Client: The target is a DUF6922 domain-containing protein from the FCB group: MKRVKPVLRRTLFWDVSFDGIDYESNARFVIGRVLGRGNFEDWKELCRYYGLDRIRDEALQLRYMDKITLSFCKAIFDIPEERFRCCNTDPSIKKLWNY

My starting design is a nanobody, numbered sequentially along its chain: QVQLQESGGGLVMTGGSLRLSCAVSGRTDKIKVIAWFRQAPGKEREFVSGMNWRSGRTYSADSVKDRFTISRDKTKNTVYLQMNSLKPEDTAVYYCAAFEPTYDEDTGNRILVAYWGQGTQVTVSS

Co-folded model of the target and the binder:
């Protein structure tokens, strides 16, 4: 049995059908939302459900990450900024941060 | 198993400095990261600065990285946050946290357990 669904605040997912979220197929979406907008209780549920290794791998692939969340992820995973997709040298990606 | 005690908070004028201390006791051999967070009234806790326990590498939020410095006294098991050029928006309760990797009993996943201090108030007045 893989697991009980993560208990996340419904308000994090105002833009989708909350009860219809597929946590297996939409992992990157869920992880990105919790990292960006979640509190520590949401984070704990994220870790319980996905595990640190999955969260790390998905965080590295996010196209957008705010500066505070990025700094937290760098610290927690001990990973330099250039490893994160959101921090590539691509100017178009950097413009999305500033918008 | 890890206990944290913050100290050094207080009232300070804009432009001033404070040094926060986090005394770490108990079993420290499994700590991965120790970090400072802060929580302003009505807001969630936010990351300020962190240190990898083994390597000593540090990471700070962009808004503070030129003003705040995290450091460690290895002989005292104490982590510090030197806060310079303080601004009113730095007003918050500052928390020290230690992050320890473990496994979740139900899922078997690698997770982090966070141990928190009780917090110390920093108030920066105009």
């Amino acid at each position: 049995m893989k697991r009980v669904k993560p208990v996340l605040r419904r308000t994090l997912f105002w833009d989708v059908s909350f009860d219809g979220i597929d946590y297996e197929s939409n992992a990157r979406f869920v992880i990105g939302r919790v990292l960006g907008r979640g509190n520590f209780e949401d984070w704990k549920e994220l870790c319980r459900y996905y595990g640190l290794d999955r969260i790390r791998d998905e965080a590295l692939q996010l196209r957008y990450m705010d500066k505070i969340t990025l700094s937290f992820c760098k610290a927690i995973f001990d990973i330099p900024e250039e490893r994160f997709r959101c921090c590539n040298t691509d100017p178009s990606i950097k413009k999305l941060w500033n918008y | 198993q890890v206990q944290l005690q913050e100290s050094g908070g207080g009232l300070v004028m804009t432009g001033g400095s404070l040094r926060l201390s986090c005394a770490v006791s108990g079993r420290t051999d499994k700590i991965k990261v120790i970090a400072w967070f802060r929580q302003a009234p009505g807001k969630e806790r936010e990351f300020v600065s962190g240190m990898n326990w083994r390597s000593g590498r540090t990471y700070s939020a962009d808004s503070v990285k030129d003003r705040f410095t995290i450091s460690r006294d290895k002989t005292k098991n104490t982590v510090y946050l030197q806060m310079n050029s303080l601004k009113p928006e730095d007003t918050a309760v500052y928390y020290c946290a230690a992050f320890e990797p473990t496994y979740d009993e139900d899922t078997g996943n690698r997770i982090l357990v966070a141990y928190w201090g009780q917090g110390t108030q920093v108030t920066v007045s105009s």

How does it sit?

Consultant: Every structure and binding outcome here is computed, not measured. The binder's CDR3 lies along the target's helical surface from Cys47 to Asp53, while CDR2 meets target Lys74, Ala75 and Asp78. The binder's framework aromatics Phe37, Phe47 and Trp116 help cover target Phe40 and Phe72. This design is our initial baseline.

Client: Does Tyr103→Arg/Asn109→Phe, both in CDR3, weaken or strengthen the association?

Consultant: It is predicted to weaken it greatly. Binder Asn109 hydrogen-bonds to the backbone of target Arg48 and Tyr49, which a phenyl ring cannot do. The binder docks differently, with Phe109 against target Arg37 and Tyr64, and the formerly idle position 103 pairing with target Asp15. Either substitution could be responsible.

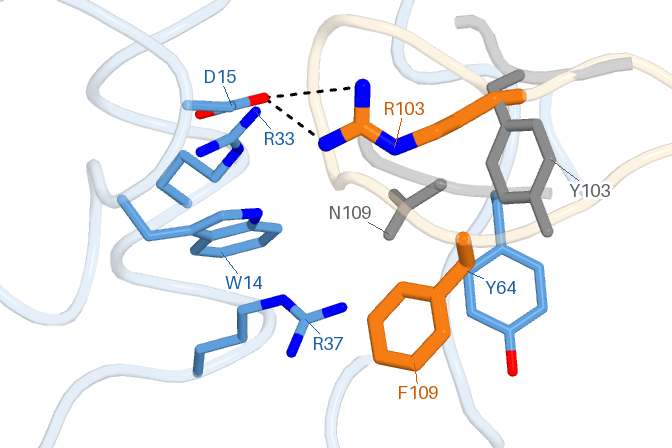
Tyr103→Arg/Asn109→Phe near target Asp15, Arg37 and Tyr64, with the old binder overlaid on the new pose; old side chains are gray, new ones orange and target residues blue. These views use one predicted model apiece and draw its polar contacts as dashes; only those that persist from model to model count as bonds in the text.

Client: What is your verdict on Ile34→Val/Asn52→Arg, in CDR1 and CDR2: help, hindrance or neither?

Consultant: A predicted help, so this pair becomes the baseline. Binder Asn52 hydrogen-bonds to target Asp78. The longer arginine forms a salt bridge there and also reaches the backbone of target Ala75 and Ile76, at a helix end where carbonyls welcome donors. Position 34 has no steady contact either way, though its contribution cannot be separated.

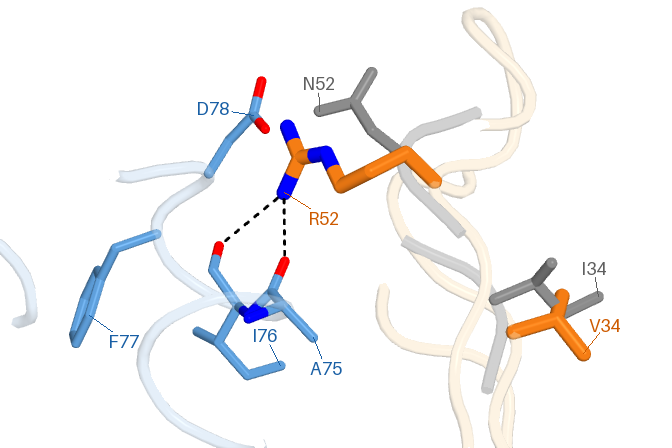
Ile34→Val/Asn52→Arg, with target Ala75, Ile76, Phe77 and Asp78.

Client: After Arg110→Asp in CDR3, does the binder hold on more or less avidly?

Consultant: Less avidly, the prediction suggests. The backbone hydrogen bond with target Leu52 survives, but a salt bridge to target Asp53 gives way to two neighboring negative charges. That repulsion probably outweighs the relief of no longer having an arginine near target Arg56.

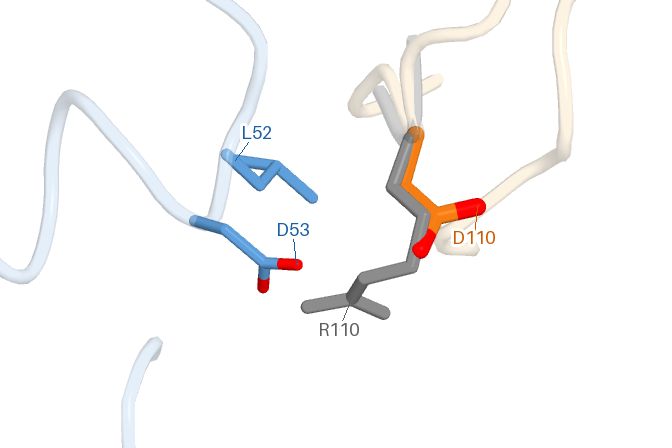
Arg110→Asp beside target Leu52 and Asp53.

Client: What would you anticipate from Pro101→Glu, also in CDR3?

Consultant: A predicted improvement, and it joins the baseline. Neither residue touches the target steadily, and binder Arg52 even loses its salt bridge to target Asp78, so the contacts do not explain the gain.

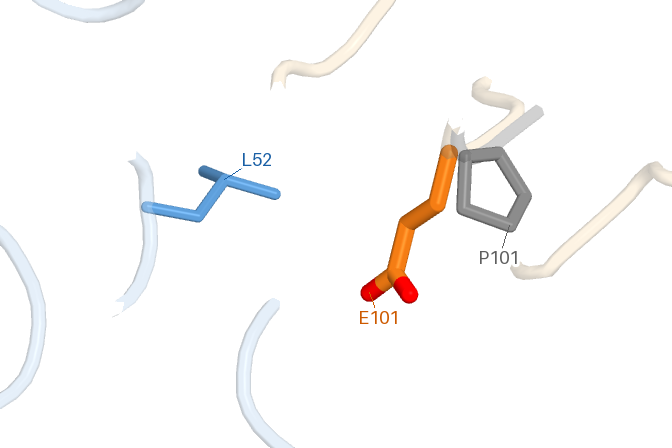
Pro101→Glu, with target Leu52.

Client: Is the Leu112→Ile candidate, altered further along CDR3, expected to bind less well than the baseline?

Consultant: Yes, much weaker binding is expected. Binder Leu112 nestles among target Trp43, Leu52 and Ile76. With isoleucine the pose shifts, the side chain meets target Trp97 instead, and binder Asn109 loses its hydrogen bonds. Isoleucine is just as hydrophobic but branches closer to the backbone, so shape seems to matter here.

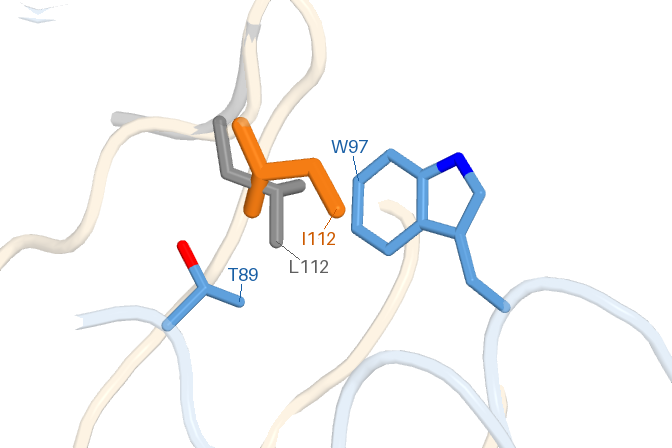
Leu112→Ile near target Thr89 and Trp97, with the old binder overlaid on the new pose.

Client: Is Asn109→Val/Arg110→Ile in CDR3 likely to strengthen binding?

Consultant: No, it is predicted to weaken it sharply. The binder still touches target Gly51 and Leu52 and keeps the backbone bond to Leu52. But valine gives up the hydrogen bonds to target Arg48 and Tyr49, and isoleucine the salt bridge to target Asp53. Hydrophobic contact apparently cannot replace these polar links, though the blame cannot be divided.

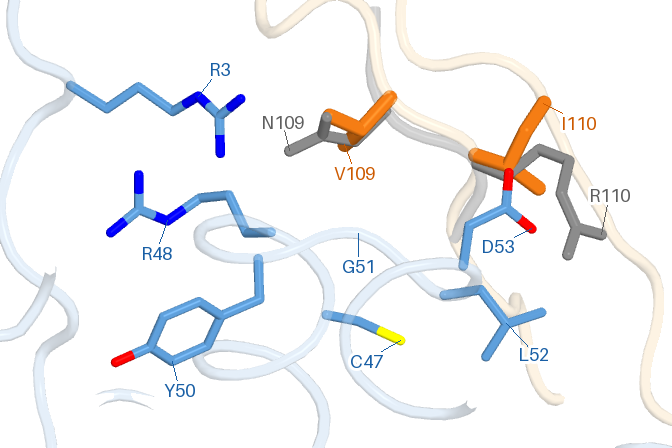
Asn109→Val/Arg110→Ile, with target Arg48, Gly51, Leu52 and Asp53.

Client: Does Arg52→Trp in CDR2 weaken or strengthen the association?

Consultant: It weakens it considerably in the prediction. Tryptophan rests against target Phe77 and Asp78 and keeps the hydrogen bond to Ala75, but loses the one to Ile76. Binder Ser60 also loses its bond to target Ser71. A rigid ring with one donor seems a poor substitute for arginine's several donors and positive charge.

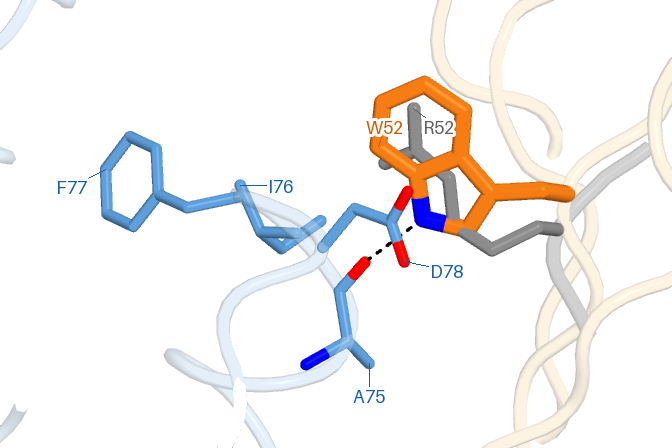
Arg52→Trp against target Ala75, Ile76, Phe77 and Asp78.

Client: And your verdict on Tyr59→Leu/Ile111→Trp, in CDR2 and CDR3?

Consultant: A major predicted hindrance, with no reliable docking arrangement. In the baseline, binder Tyr59 lies on target Lys74 and Ala75 and hydrogen-bonds to Asp78, while binder Ile111 touches target Cys47. Leucine lacks the hydroxyl and tryptophan adds considerable bulk; either might be the trouble.

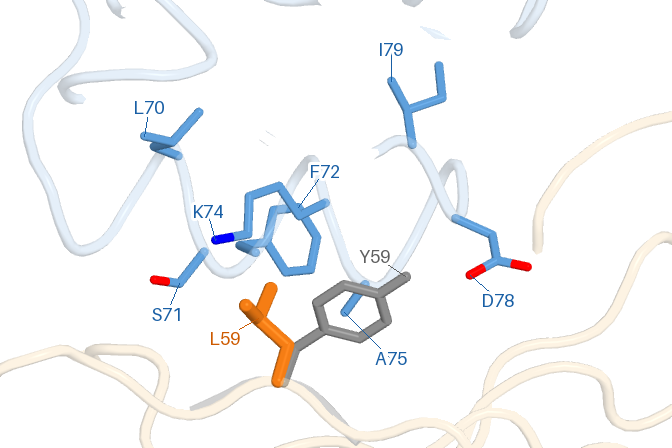
Tyr59→Leu near target Lys74, Ala75 and Asp78, with the variant overlaid on the earlier pose.

Client: With Asn109→Trp alone in CDR3, is binding more or less avid?

Consultant: Far less avid, as modelled. The binder adopts another pose, with tryptophan against target Arg37 and Tyr64, just as phenylalanine was. This single substitution suggests that the spot beside target Gly51 needs a small side chain able to bond to the backbone of Arg48 and Tyr49.

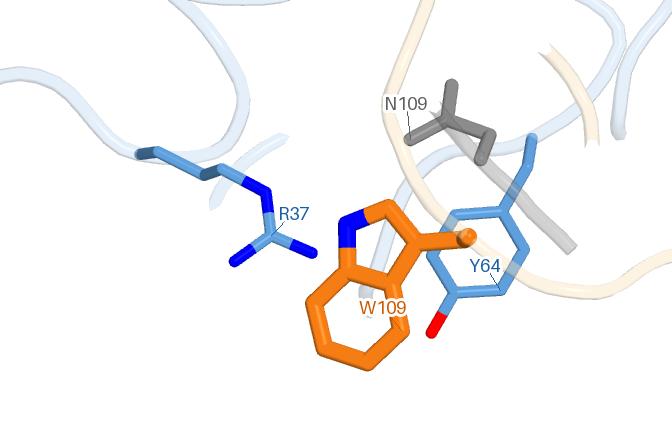
Asn109→Trp beside target Arg37 and Tyr64, with the old binder overlaid on the new pose.

Client: What outcome would you anticipate for Phe99→Leu, early in CDR3?

Consultant: Essentially no predicted change, so the baseline keeps phenylalanine. Its ring contacts target Phe40 and Ile76, whereas leucine only grazes Ile76. Perhaps neighboring binder residues cover this hydrophobic patch well enough.

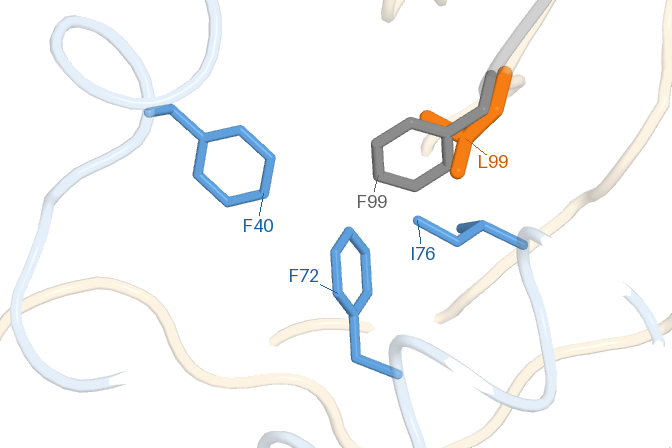
Phe99→Leu, with target Phe40, Phe72 and Ile76.

Client: Is the candidate with Arg52→Ser/Arg57→Ser, both in CDR2, predicted to bind less well than the baseline?

Consultant: Yes, far weaker binding is predicted. Binder Arg52 bonds to the backbone of target Ala75 and Ile76, and Arg57 forms a salt bridge with target Asp78. Ser52 merely brushes Ala75, and Ser57 makes no lasting contact. Together the serines probably sacrifice too much reach and charge.

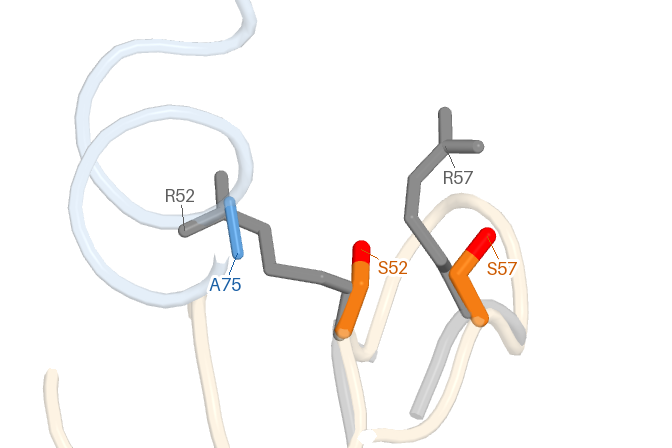
Arg52→Ser/Arg57→Ser near target Ala75, with the old binder overlaid on the new pose.

Client: Is Tyr59→Lys in CDR2 likely to strengthen binding?

Consultant: No, a large loss is predicted. Lysine still lies on target Lys74 and Ala75, but the hydrogen bond to target Asp78 disappears, and no salt bridge replaces it. Tyrosine's ring probably both supplies a flat packing surface and holds its hydroxyl in position.

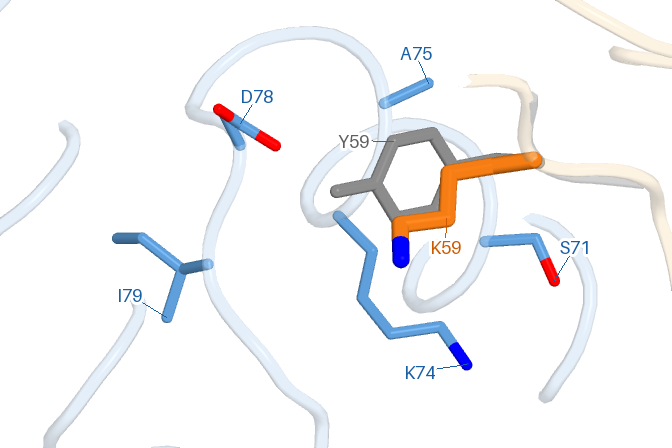
Tyr59→Lys among target Ser71, Lys74, Ala75, Asp78 and Ile79.

Client: Does Ala114→Pro, near the end of CDR3, weaken or strengthen the association?

Consultant: It is predicted to strengthen it, and proline enters the baseline. Alanine has no steady contact, while proline sits against target Phe40. Binder Leu112 gains a backbone hydrogen bond to target Trp43, and binder Asp104 meets target Arg48, although binder Asp62 loses its salt bridge to target Lys67. Proline may both add hydrophobic contact and steady the loop.

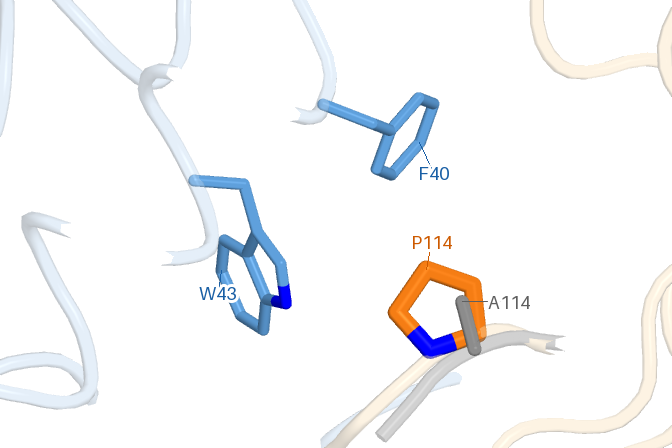
Ala114→Pro beside target Phe40 and Trp43.

Client: Is Ile111→Phe in CDR3 a help, a hindrance or neither?

Consultant: A predicted hindrance. Isoleucine touches only target Cys47, and phenylalanine adds target Lys44 and Arg48. However, binder Asp104 and Thr107 lose their contacts with Arg48, including Thr107's hydrogen bond to its backbone. The larger ring seems to displace useful neighbors.

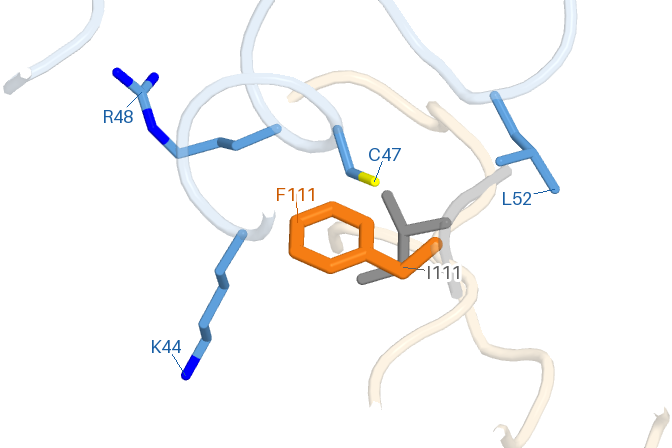
Ile111→Phe among target Lys44, Cys47, Arg48 and Leu52.

Client: After Arg57→Tyr/Ile111→Phe, in CDR2 and CDR3, is binding more or less avid?

Consultant: Much less avid, by prediction, and no convincing pose emerges. Tyrosine cannot reproduce binder Arg57's salt bridge to target Asp78. Phe111 alone costs less than this, so the substitution at 57 probably compounds the damage.

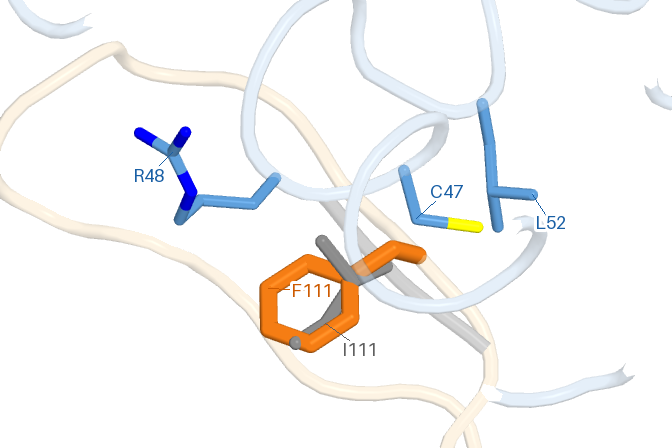
Ile111→Phe near target Cys47, Arg48 and Leu52, with the variant overlaid on the earlier pose.

Client: What would you anticipate from Arg57→Lys in CDR2?

Consultant: Essentially unchanged predicted binding, and the baseline retains arginine. Lysine preserves the salt bridge to target Asp78, suggesting that a long, positively charged side chain is enough here.

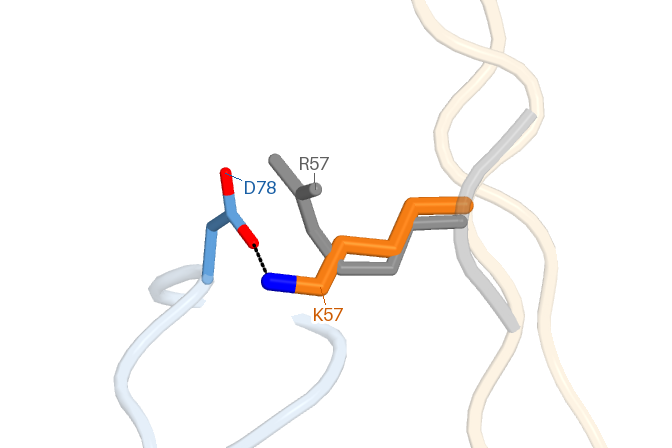
Arg57→Lys beside target Asp78.

Client: Is the candidate with Arg52→Lys, also in CDR2, expected to bind less well than the baseline?

Consultant: Yes, far weaker binding is expected, with no dependable pose. Lysine keeps the charge, but its single amino group may be unable to span the backbone of target Ala75 and Ile76 as arginine's broad guanidinium does. Charge alone appears insufficient at this position.

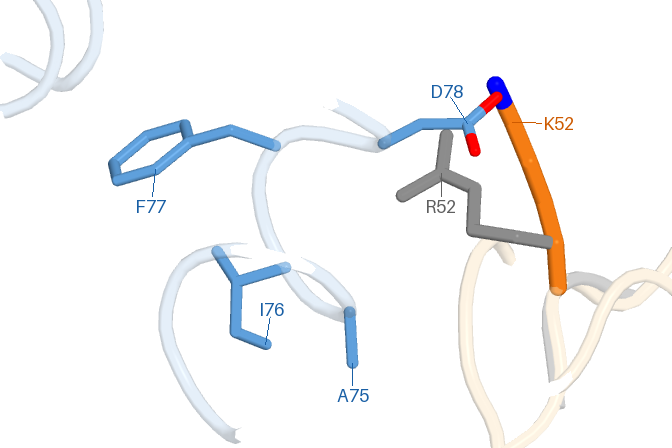
Arg52→Lys near target Ala75, Ile76, Phe77 and Asp78, with the variant overlaid on the earlier pose.

Client: Which design is best overall?

Consultant: The one carrying Ile34→Val/Asn52→Arg/Pro101→Glu/Ala114→Pro, which has a confidently modelled interface and is predicted to bind far better than the start.

Its sequence is: QVQLQESGGGLVMTGGSLRLSCAVSGRTDKIKVVAWFRQAPGKEREFVSGMRWRSGRTYSADSVKDRFTISRDKTKNTVYLQMNSLKPEDTAVYYCAAFEETYDEDTGNRILVPYWGQGTQVTVSS

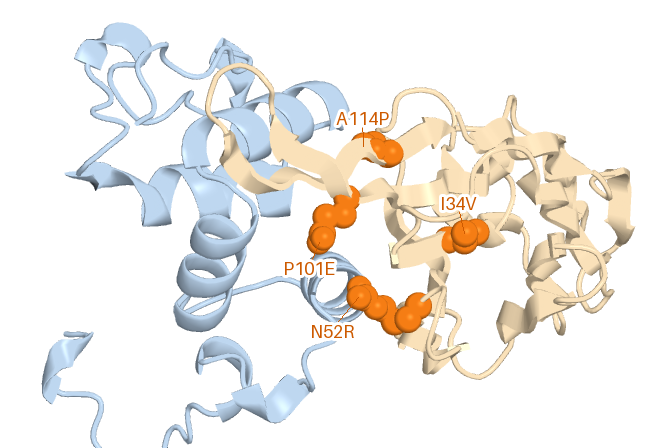
The final complex, with the target pale blue, the binder pale orange and side chains that differ from the start as orange spheres.

Client: So what does this target want from a binder?

Consultant: Around target Ala75, Ile76 and Asp78, the predictions favor precisely placed hydrogen-bond donors and positive charge: arginine at binder position 52, tyrosine at 59, and arginine or lysine at 57. Along target Arg48 to Asp53, they favor the small amide of Asn109 and the positive charge of Arg110.

For the hydrophobic surface, they favor leucine at binder position 112 against target Trp43, Leu52 and Ile76, proline at 114 against target Phe40, and isoleucine over aromatics at 111. Position 99 accepts phenylalanine or leucine. Glu101 is favored without an evident contact, and Val34 is never assessed alone.

They argue against large rings at binder positions 52, 109 and 111, an acid facing target Asp53, and trading polar links for hydrophobic contact. Even conservative substitutions, such as lysine at 52 or isoleucine at 112, carry heavy predicted costs, apparently because shape matters there as much as chemistry.